User: The target is a DUF4428 domain-containing protein from Lachnospiraceae.

Target sequence: MRTCDVCQKTLGVFNKFRYADGYICKECYKKASNHFAETIVKKNLSEIKALCEKYEETQTDEFKITGKIGNFLLIDEENQKICLPNNRMVKKEVALPEFYAIEDIEQCKIEVDPKQPIDELEHKAEKRQDGTVNYLKVKFWITGSKKLVEISLISNPARIKSYAFRQSLQFAKKIEQEIKRLTSYEETEGGSHEAI

Starting minibinder sequence: GEKDFEIPAEMDAQSTENVLKQIAKVAEENDDEVLDAIDLFFFVQQHFGNEETSGIIKREKKELLKIARKKGYGKAFAKLEKKYQ

In silico complex, binder last:
Amino acid sequence: MRTCDVCQKTLGVFNKFRYADGYICKECYKKASNHFAETIVKKNLSEIKALCEKYEETQTDEFKITGKIGNFLLIDEENQKICLPNNRMVKKEVALPEFYAIEDIEQCKIEVDPKQPIDELEHKAEKRQDGTVNYLKVKFWITGSKKLVEISLISNPARIKSYAFRQSLQFAKKIEQEIKRLTSYEETEGGSHEAI
Amino acid sequence: GEKDFEIPAEMDAQSTENVLKQIAKVAEENDDEVLDAIDLFFFVQQHFGNEETSGIIKREKKELLKIARKKGYGKAFAKLEKKYQ
């Protein structure tokens, strides 16, 4: 029987999670990954223990996942918060998850390059037209924050007629729709053709 | 059908396996869709990969690579994998 490398709890088949040096239980994994928001598979035991200690200090138990959109967005409707997680298997960089109170979200809008109306882009994707999008992201304006807050769905040029692009656009729209639903200020969306 | 193929907003190991097997089926059955199927596979890996799904993704990646190599898309597979790093 294996035991958790952090807390020594007995590990079962469904309570065994891999990290760089071995296995930990679900509870320790949840703490170290901040409720599964971070990818920790490459972290060593020392790093895992430090993350668990940080979790205990920050009282992140105040974030209860009630909704999720891929690795893009976690939602806590009970506590009225969102999380922009860092849980990606292919990312080399480790960034901390970002938590925002829903009441602090002033605006949320899809941005695309080259700039064009999202409805037109959606039509192009449906018709599998030629064309390339250089990036696609959802930007957030947060009360009192000067830092760039965004979710990137396309960060390298993608063909409009590709499956991945169509899925990216669907997820961008779903994220925007969920934020509008959560903020109760749904009527004004940032234009896809903003000239800044 | 695939005409309405959509990736769920939330996926567990079973739904991830189902999505990835559908992608491989498209690549296997349609020579002109192989590149787009590989691209979509790496999109799923990048945006839906986590500790619960990593084993399934690794296994299904090997199967898609077999299909890609058989159809002459081995280099394209490597290029697309790098694109999503």

Advisor: All structures and binding outcomes here are predicted, not measured.

User: How does the binder mutation F43I fare?

Advisor: Phe43, in the binder's second helix, rests against the target's Ala164, Gln167, Ser168 and Phe171. The mutant ranks far lower than the starting design, which remains the incumbent. No reliable bound arrangement emerges, probably because a short, branched isoleucine cannot cover this helical patch as the ring does.

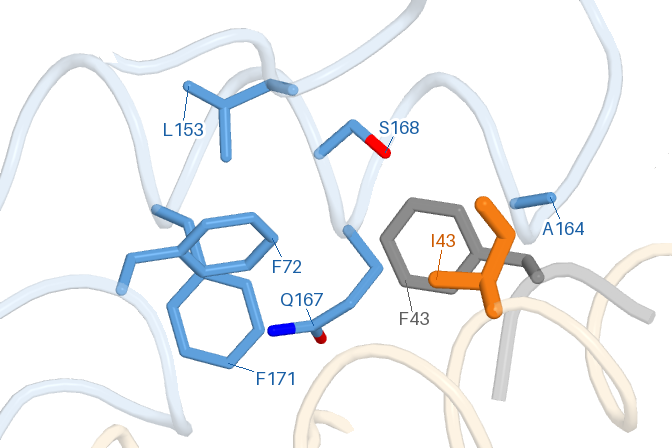
F43I, with the old side chain gray, the new one orange, and target Phe72, Leu153, Ala164, Gln167, Ser168 and Phe171 blue. Only one of the repeated predictions is pictured each time, with dashes for its possible hydrogen bonds; some don't hold up in repeat predictions, and the text doesn't count them.

User: What about H47A, a turn along that helix?

Advisor: His47 touches target Phe72 and hydrogen-bonds through its backbone to Asn71. The mutation is predicted to be strongly beneficial, and this mutant becomes the incumbent. Alanine keeps those contacts, while binder Gln46 gains a backbone hydrogen bond to Asn71 and contact with Phe72, and binder Asp39 forms a salt bridge with target Arg159. A smaller side chain may let the helix settle more snugly.

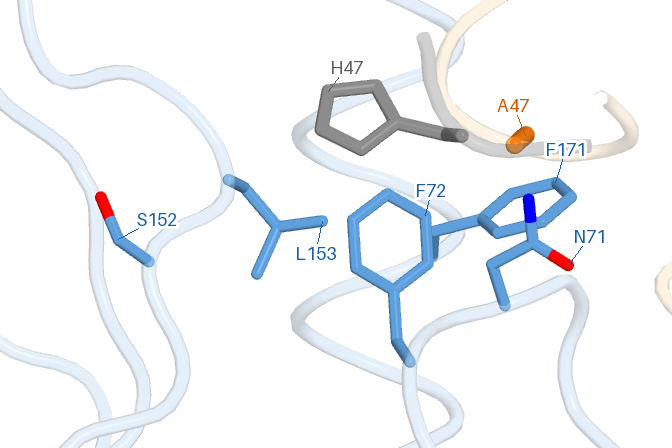
H47A beside target Asn71, Phe72, Ser152, Leu153 and Phe171.

User: What does E10L do?

Advisor: Glu10, in a binder loop, lies against target Lys68 and hydrogen-bonds to its backbone. The mutant ranks far lower than the incumbent. Leucine still touches Lys68, but the hydrogen bond goes, as does binder Asp39's salt bridge. An acidic group probably suits the lysine's surroundings better than a hydrocarbon.

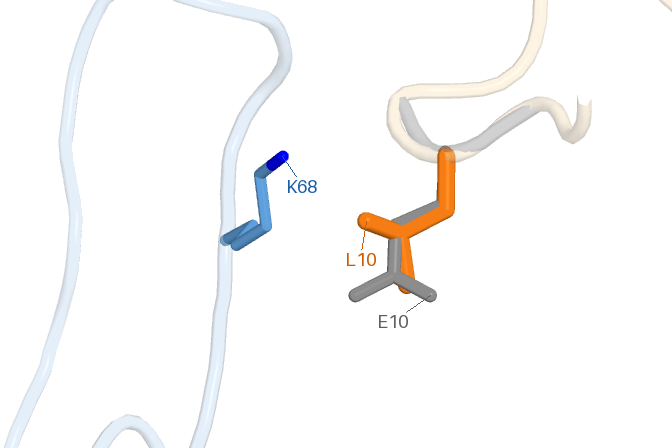
E10L near target Lys68, with the old binder overlaid on the new pose.

User: And F43L?

Advisor: The incumbent's Phe43 still covers target Ala164, Gln167, Ser168 and Phe171. Leucine is predicted to be strongly deleterious. It loses Ser168, and binder Asp36 leaves target Tyr163, although binder Glu6 gains a salt bridge to target Lys174 and binder Ala47 reaches Phe171. Together with isoleucine, this suggests that the patch needs a broad aromatic ring as well as hydrophobicity.

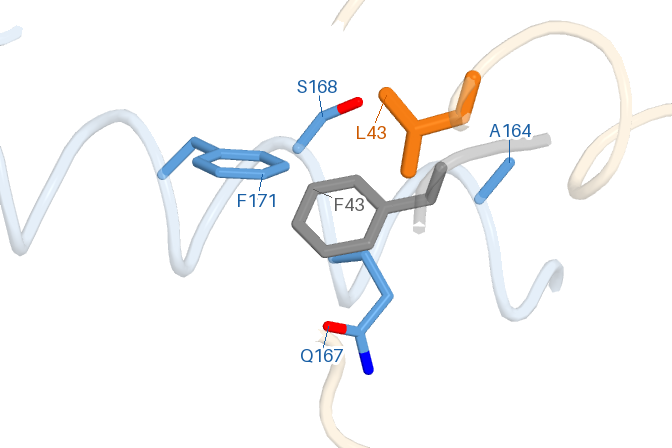
F43L against target Ala164, Gln167, Ser168 and Phe171.

User: How does K83M compare?

Advisor: Lys83, in the binder's fourth helix, touches target Asn156, makes a backbone hydrogen bond to it, and also bonds to the backbone of target Pro157. The mutation is predicted to be neutral, so the incumbent stays. Methionine keeps the Asn156 contacts but loses the Pro157 bond, while binder Ile7 gains a backbone hydrogen bond to target Lys174. The charge at position 83 seems dispensable.

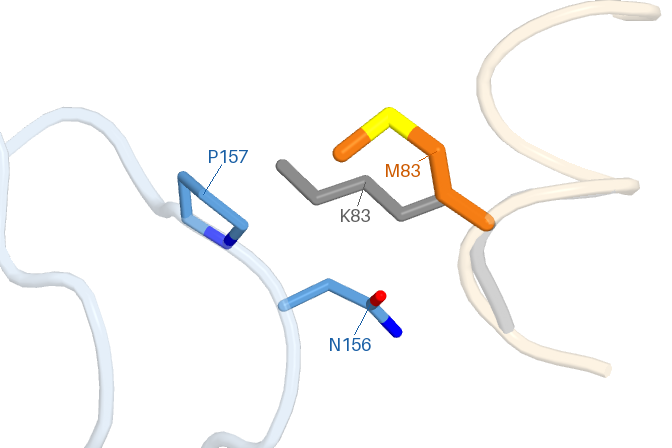
K83M by target Asn156 and Pro157, with the old binder overlaid on the new pose.

User: What happens with D39L?

Advisor: Asp39, in the second helix, pairs with target Arg159 and touches Ala164. This mutant ranks about level with the incumbent and is not kept. The pose shifts, and leucine meets target Ala158. Binder Asp36 loses target Arg128 and Tyr163, and binder Lys83 loses Pro157. In exchange, binder Glu6 and Ile7 engage target Lys174, and binder Asp32 bonds to Arg159, so gains may offset losses.

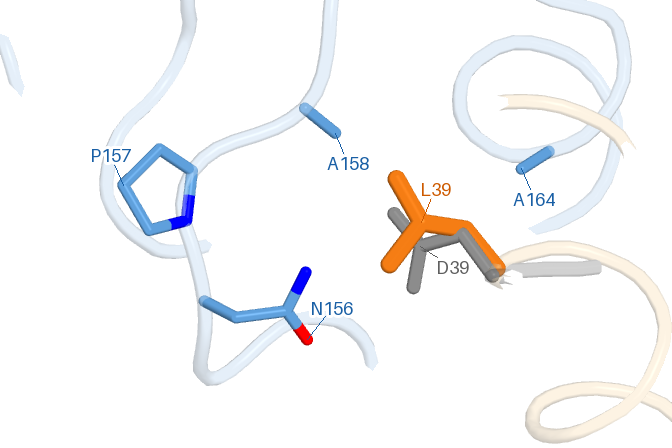
D39L with target Asn156, Pro157, Ala158 and Ala164, the old binder overlaid on the new pose.

User: And L40T, next door?

Advisor: Leu40 leans on target Tyr163. With threonine, the design ranks far lower and cannot be placed on the target with confidence. Threonine is smaller, more polar and less suited to helices, so both the packing and the helix may suffer.

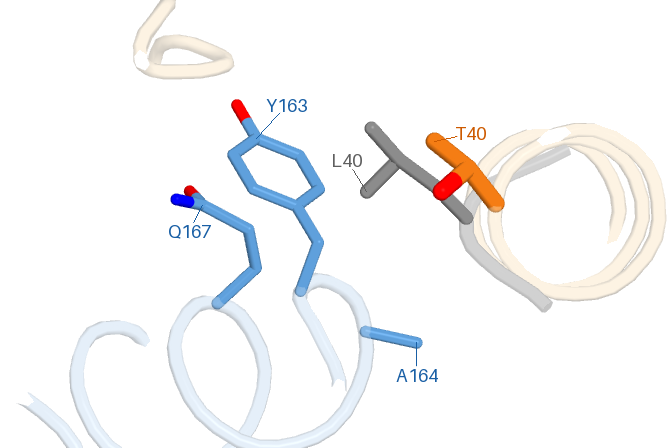
L40T near target Tyr163, Ala164 and Gln167.

User: What is predicted for A47L?

Advisor: Ala47 touches target Phe72, with its backbone bonded to Asn71. The mutation is predicted to be strongly deleterious. Leucine keeps these contacts and reaches target Phe171, but binder Phe43 and Phe48 both lose that ring, and Asp39 loses its salt bridge. Like histidine, leucine probably takes up room that its neighbors need to approach the target.

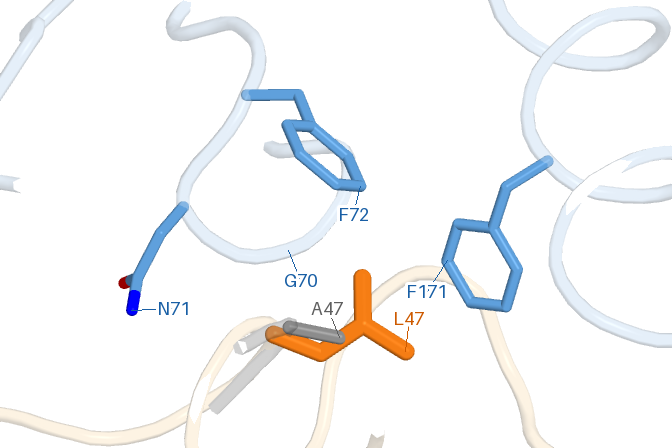
A47L among target Gly70, Asn71, Phe72 and Phe171.

User: How about F5I?

Advisor: Phe5, in the binder's N-terminal loop, hydrogen-bonds through its backbone to target Gln167. The mutant ranks far lower. That bond survives with isoleucine, so the contacts do not explain the drop.

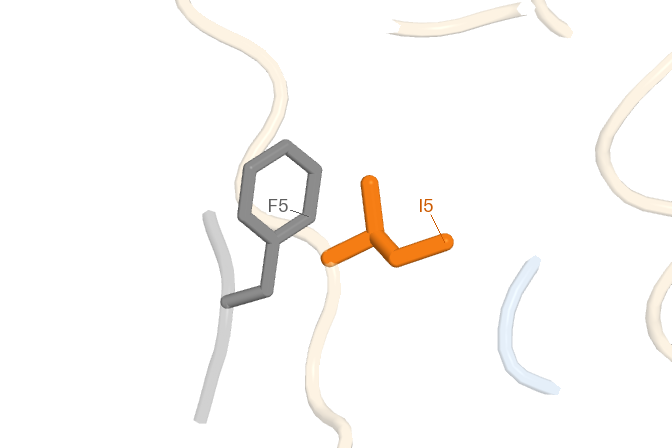
F5I, with no target residue close enough to be drawn.

User: Where does E10I rank?

Advisor: Glu10 contacts target Lys68 and bonds to its backbone. Isoleucine ranks far lower. It keeps the packing without the hydrogen bond, while binder Lys3 gains a backbone bond to target Tyr163. As with leucine, removing the acidic group is the likely cost.

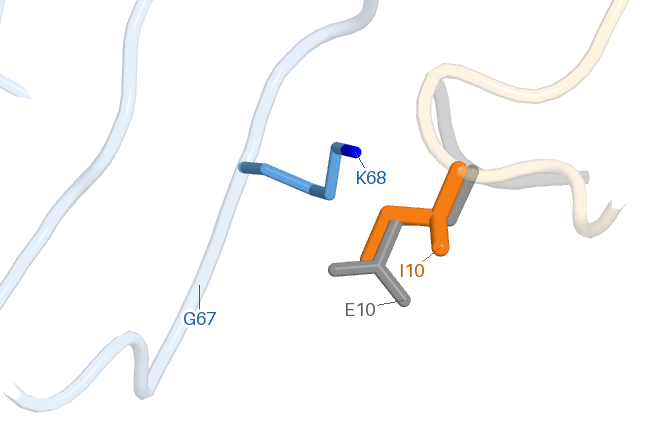
E10I beside target Gly67 and Lys68.

User: What does I7H do?

Advisor: Binder loop residue Ile7 sits against target Gln167 and makes a backbone hydrogen bond to it. Histidine is predicted to be strongly deleterious. The mutant has no dependable pose; perhaps a polar ring fits poorly where a branched hydrocarbon helps hold the loop in place.

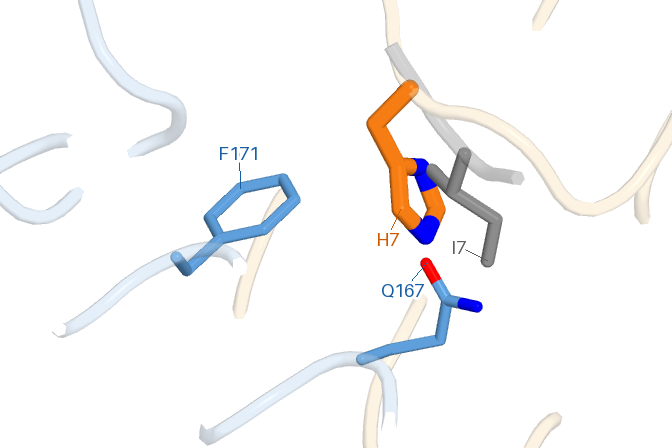
I7H near target Gln167 and Phe171, with the mutant overlaid on the earlier design's pose.

User: And E33H?

Advisor: Glu33, in a binder loop, only grazes target Arg128 and Tyr163. The ranking is essentially unchanged, and the incumbent stands. Histidine merely brushes Tyr163, suggesting that this position contributes little.

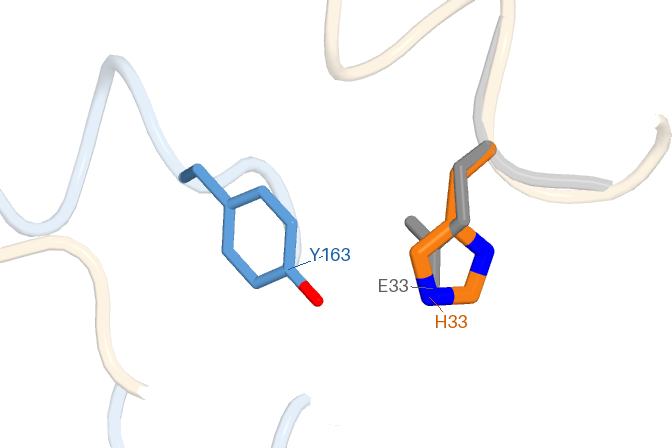
E33H by target Tyr163, with the old binder overlaid on the new pose.

User: How does A9Q fare?

Advisor: Ala9, in the N-terminal loop, nestles against target Ile69 and shares a backbone-to-backbone hydrogen bond with Gly70. Glutamine ranks far lower. It keeps these contacts and adds target Lys174, so the contacts alone offer no explanation. A long polar side chain may be hard to accommodate where the backbones run so close.

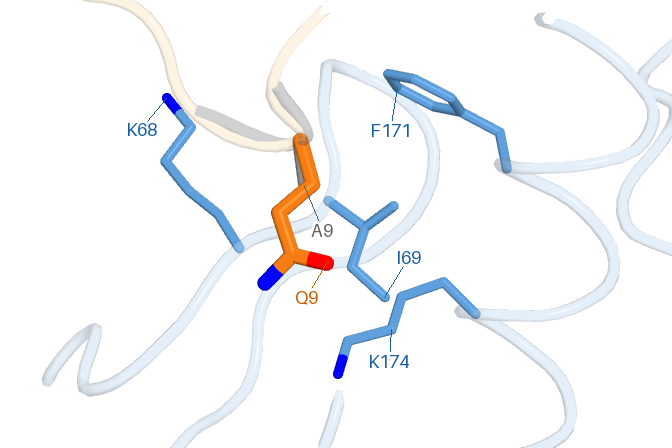
A9Q with target Lys68, Ile69, Phe171 and Lys174.

User: What about E2L?

Advisor: Glu2, near the start of that loop, has no lasting contact with the target. The mutant ranks higher and becomes the incumbent, carrying both E2L and H47A. Leucine lies against target Tyr163. Binder Lys3 also meets that ring and makes a backbone hydrogen bond to target Arg166, while binder Leu40 gains target Ala164. A hydrophobic contact with the tyrosine plausibly anchors the end of the chain.

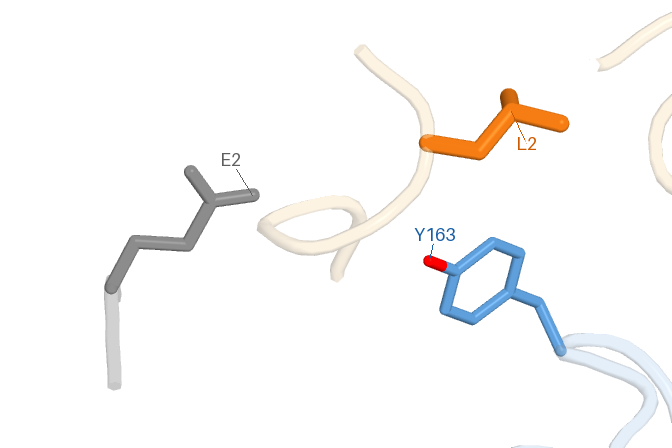
E2L by target Tyr163, with the old binder overlaid on the new pose.

User: What happens with E33L?

Advisor: In this incumbent, Glu33 makes no consistent target contact. The mutation is predicted to be neutral and is not carried forward. Leucine skims target Tyr163, and binder Asp36 gains a hydrogen bond to that tyrosine's backbone. As with histidine, the position seems too peripheral to matter much.

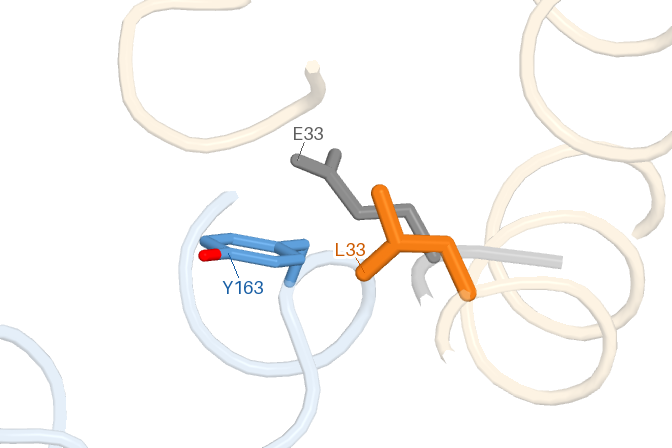
E33L near target Tyr163.

User: And E51R?

Advisor: Binder loop residue Glu51 has no stable partner on the target in the incumbent. The mutant ranks about the same, so glutamate stays. Arginine finds no partner either, which probably explains why reversing the charge matters so little.

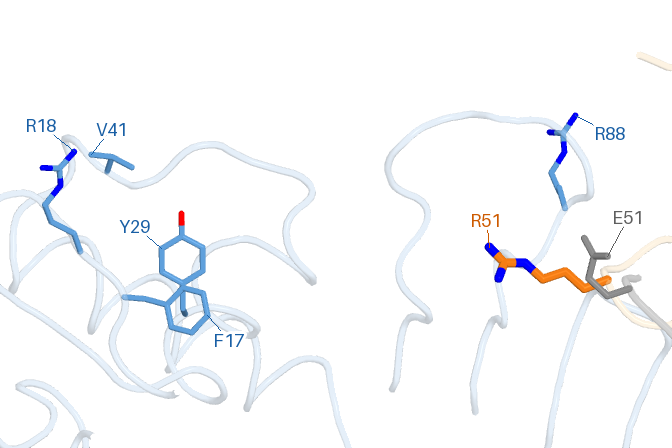
E51R with target Phe17, Arg18, Tyr29, Val41 and Arg88.

User: How does E10D compare?

Advisor: Glu10 now rests against target Lys68 without the earlier hydrogen bond. Aspartate is predicted to be neutral, leaving the incumbent in place. It keeps the Lys68 contact. Set beside leucine and isoleucine, it suggests that negative charge or polarity matters more here than length.

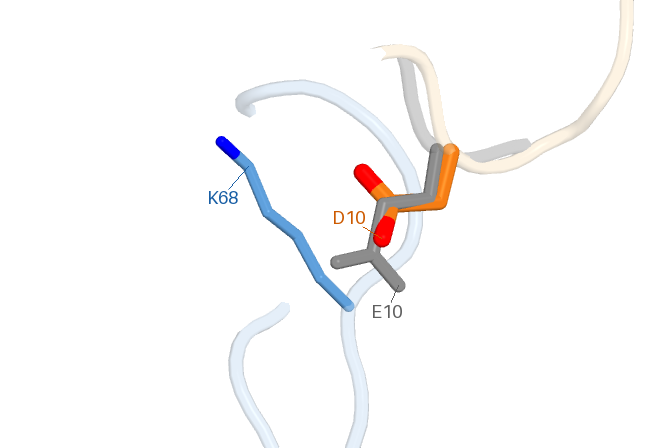
E10D beside target Lys68.

User: Which design ranks highest overall?

Advisor: The one combining E2L and H47A ranks far higher than the start, and its interface is predicted with confidence.

Final sequence: GLKDFEIPAEMDAQSTENVLKQIAKVAEENDDEVLDAIDLFFFVQQAFGNEETSGIIKREKKELLKIARKKGYGKAFAKLEKKYQ

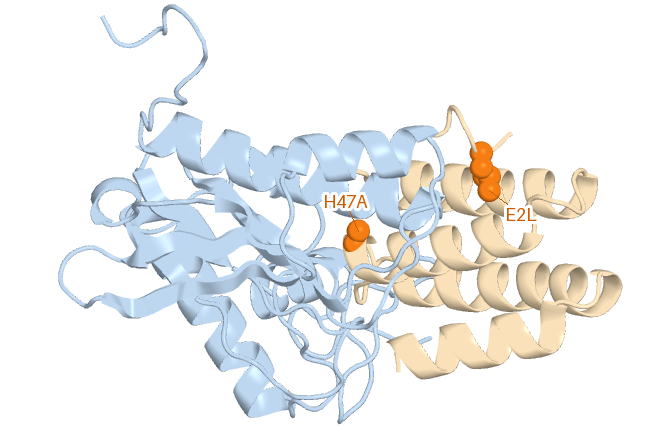
The final complex, with the target pale blue, the binder pale orange, and the side chains changed by E2L and H47A as orange spheres.

User: What does this target want from a binder?

Advisor: The predictions favor hydrophobic cover for the target helix spanning Tyr163 to Phe171. On the binder, that means an aromatic Phe43, leucines at positions 2 and 40, and Ile7. Binder Phe48 also meets Phe171, though no mutant tests it.

Along target Ile69 to Phe72, they favor small side chains, with binder Ala9 and Ala47 pairing their backbones with target Gly70 and Asn71. They also prefer an acidic residue at binder position 10, beside target Lys68, and phenylalanine over isoleucine at position 5, for unclear reasons. Binder Asp36 and Asp39 form salt bridges with target arginines, although Asp36 is untested and position 39 tolerates leucine. Positions 33, 51 and 83 are indifferent to the substitutions tried.

The changes to avoid, by these predictions, are added bulk at binder positions 9 and 47, aliphatic replacements at 10 and 43, and polar ones at 7 and 40. An extra contact is not enough by itself: Gln9 and Leu47 each reach more of the target, yet both rank far lower than alanine.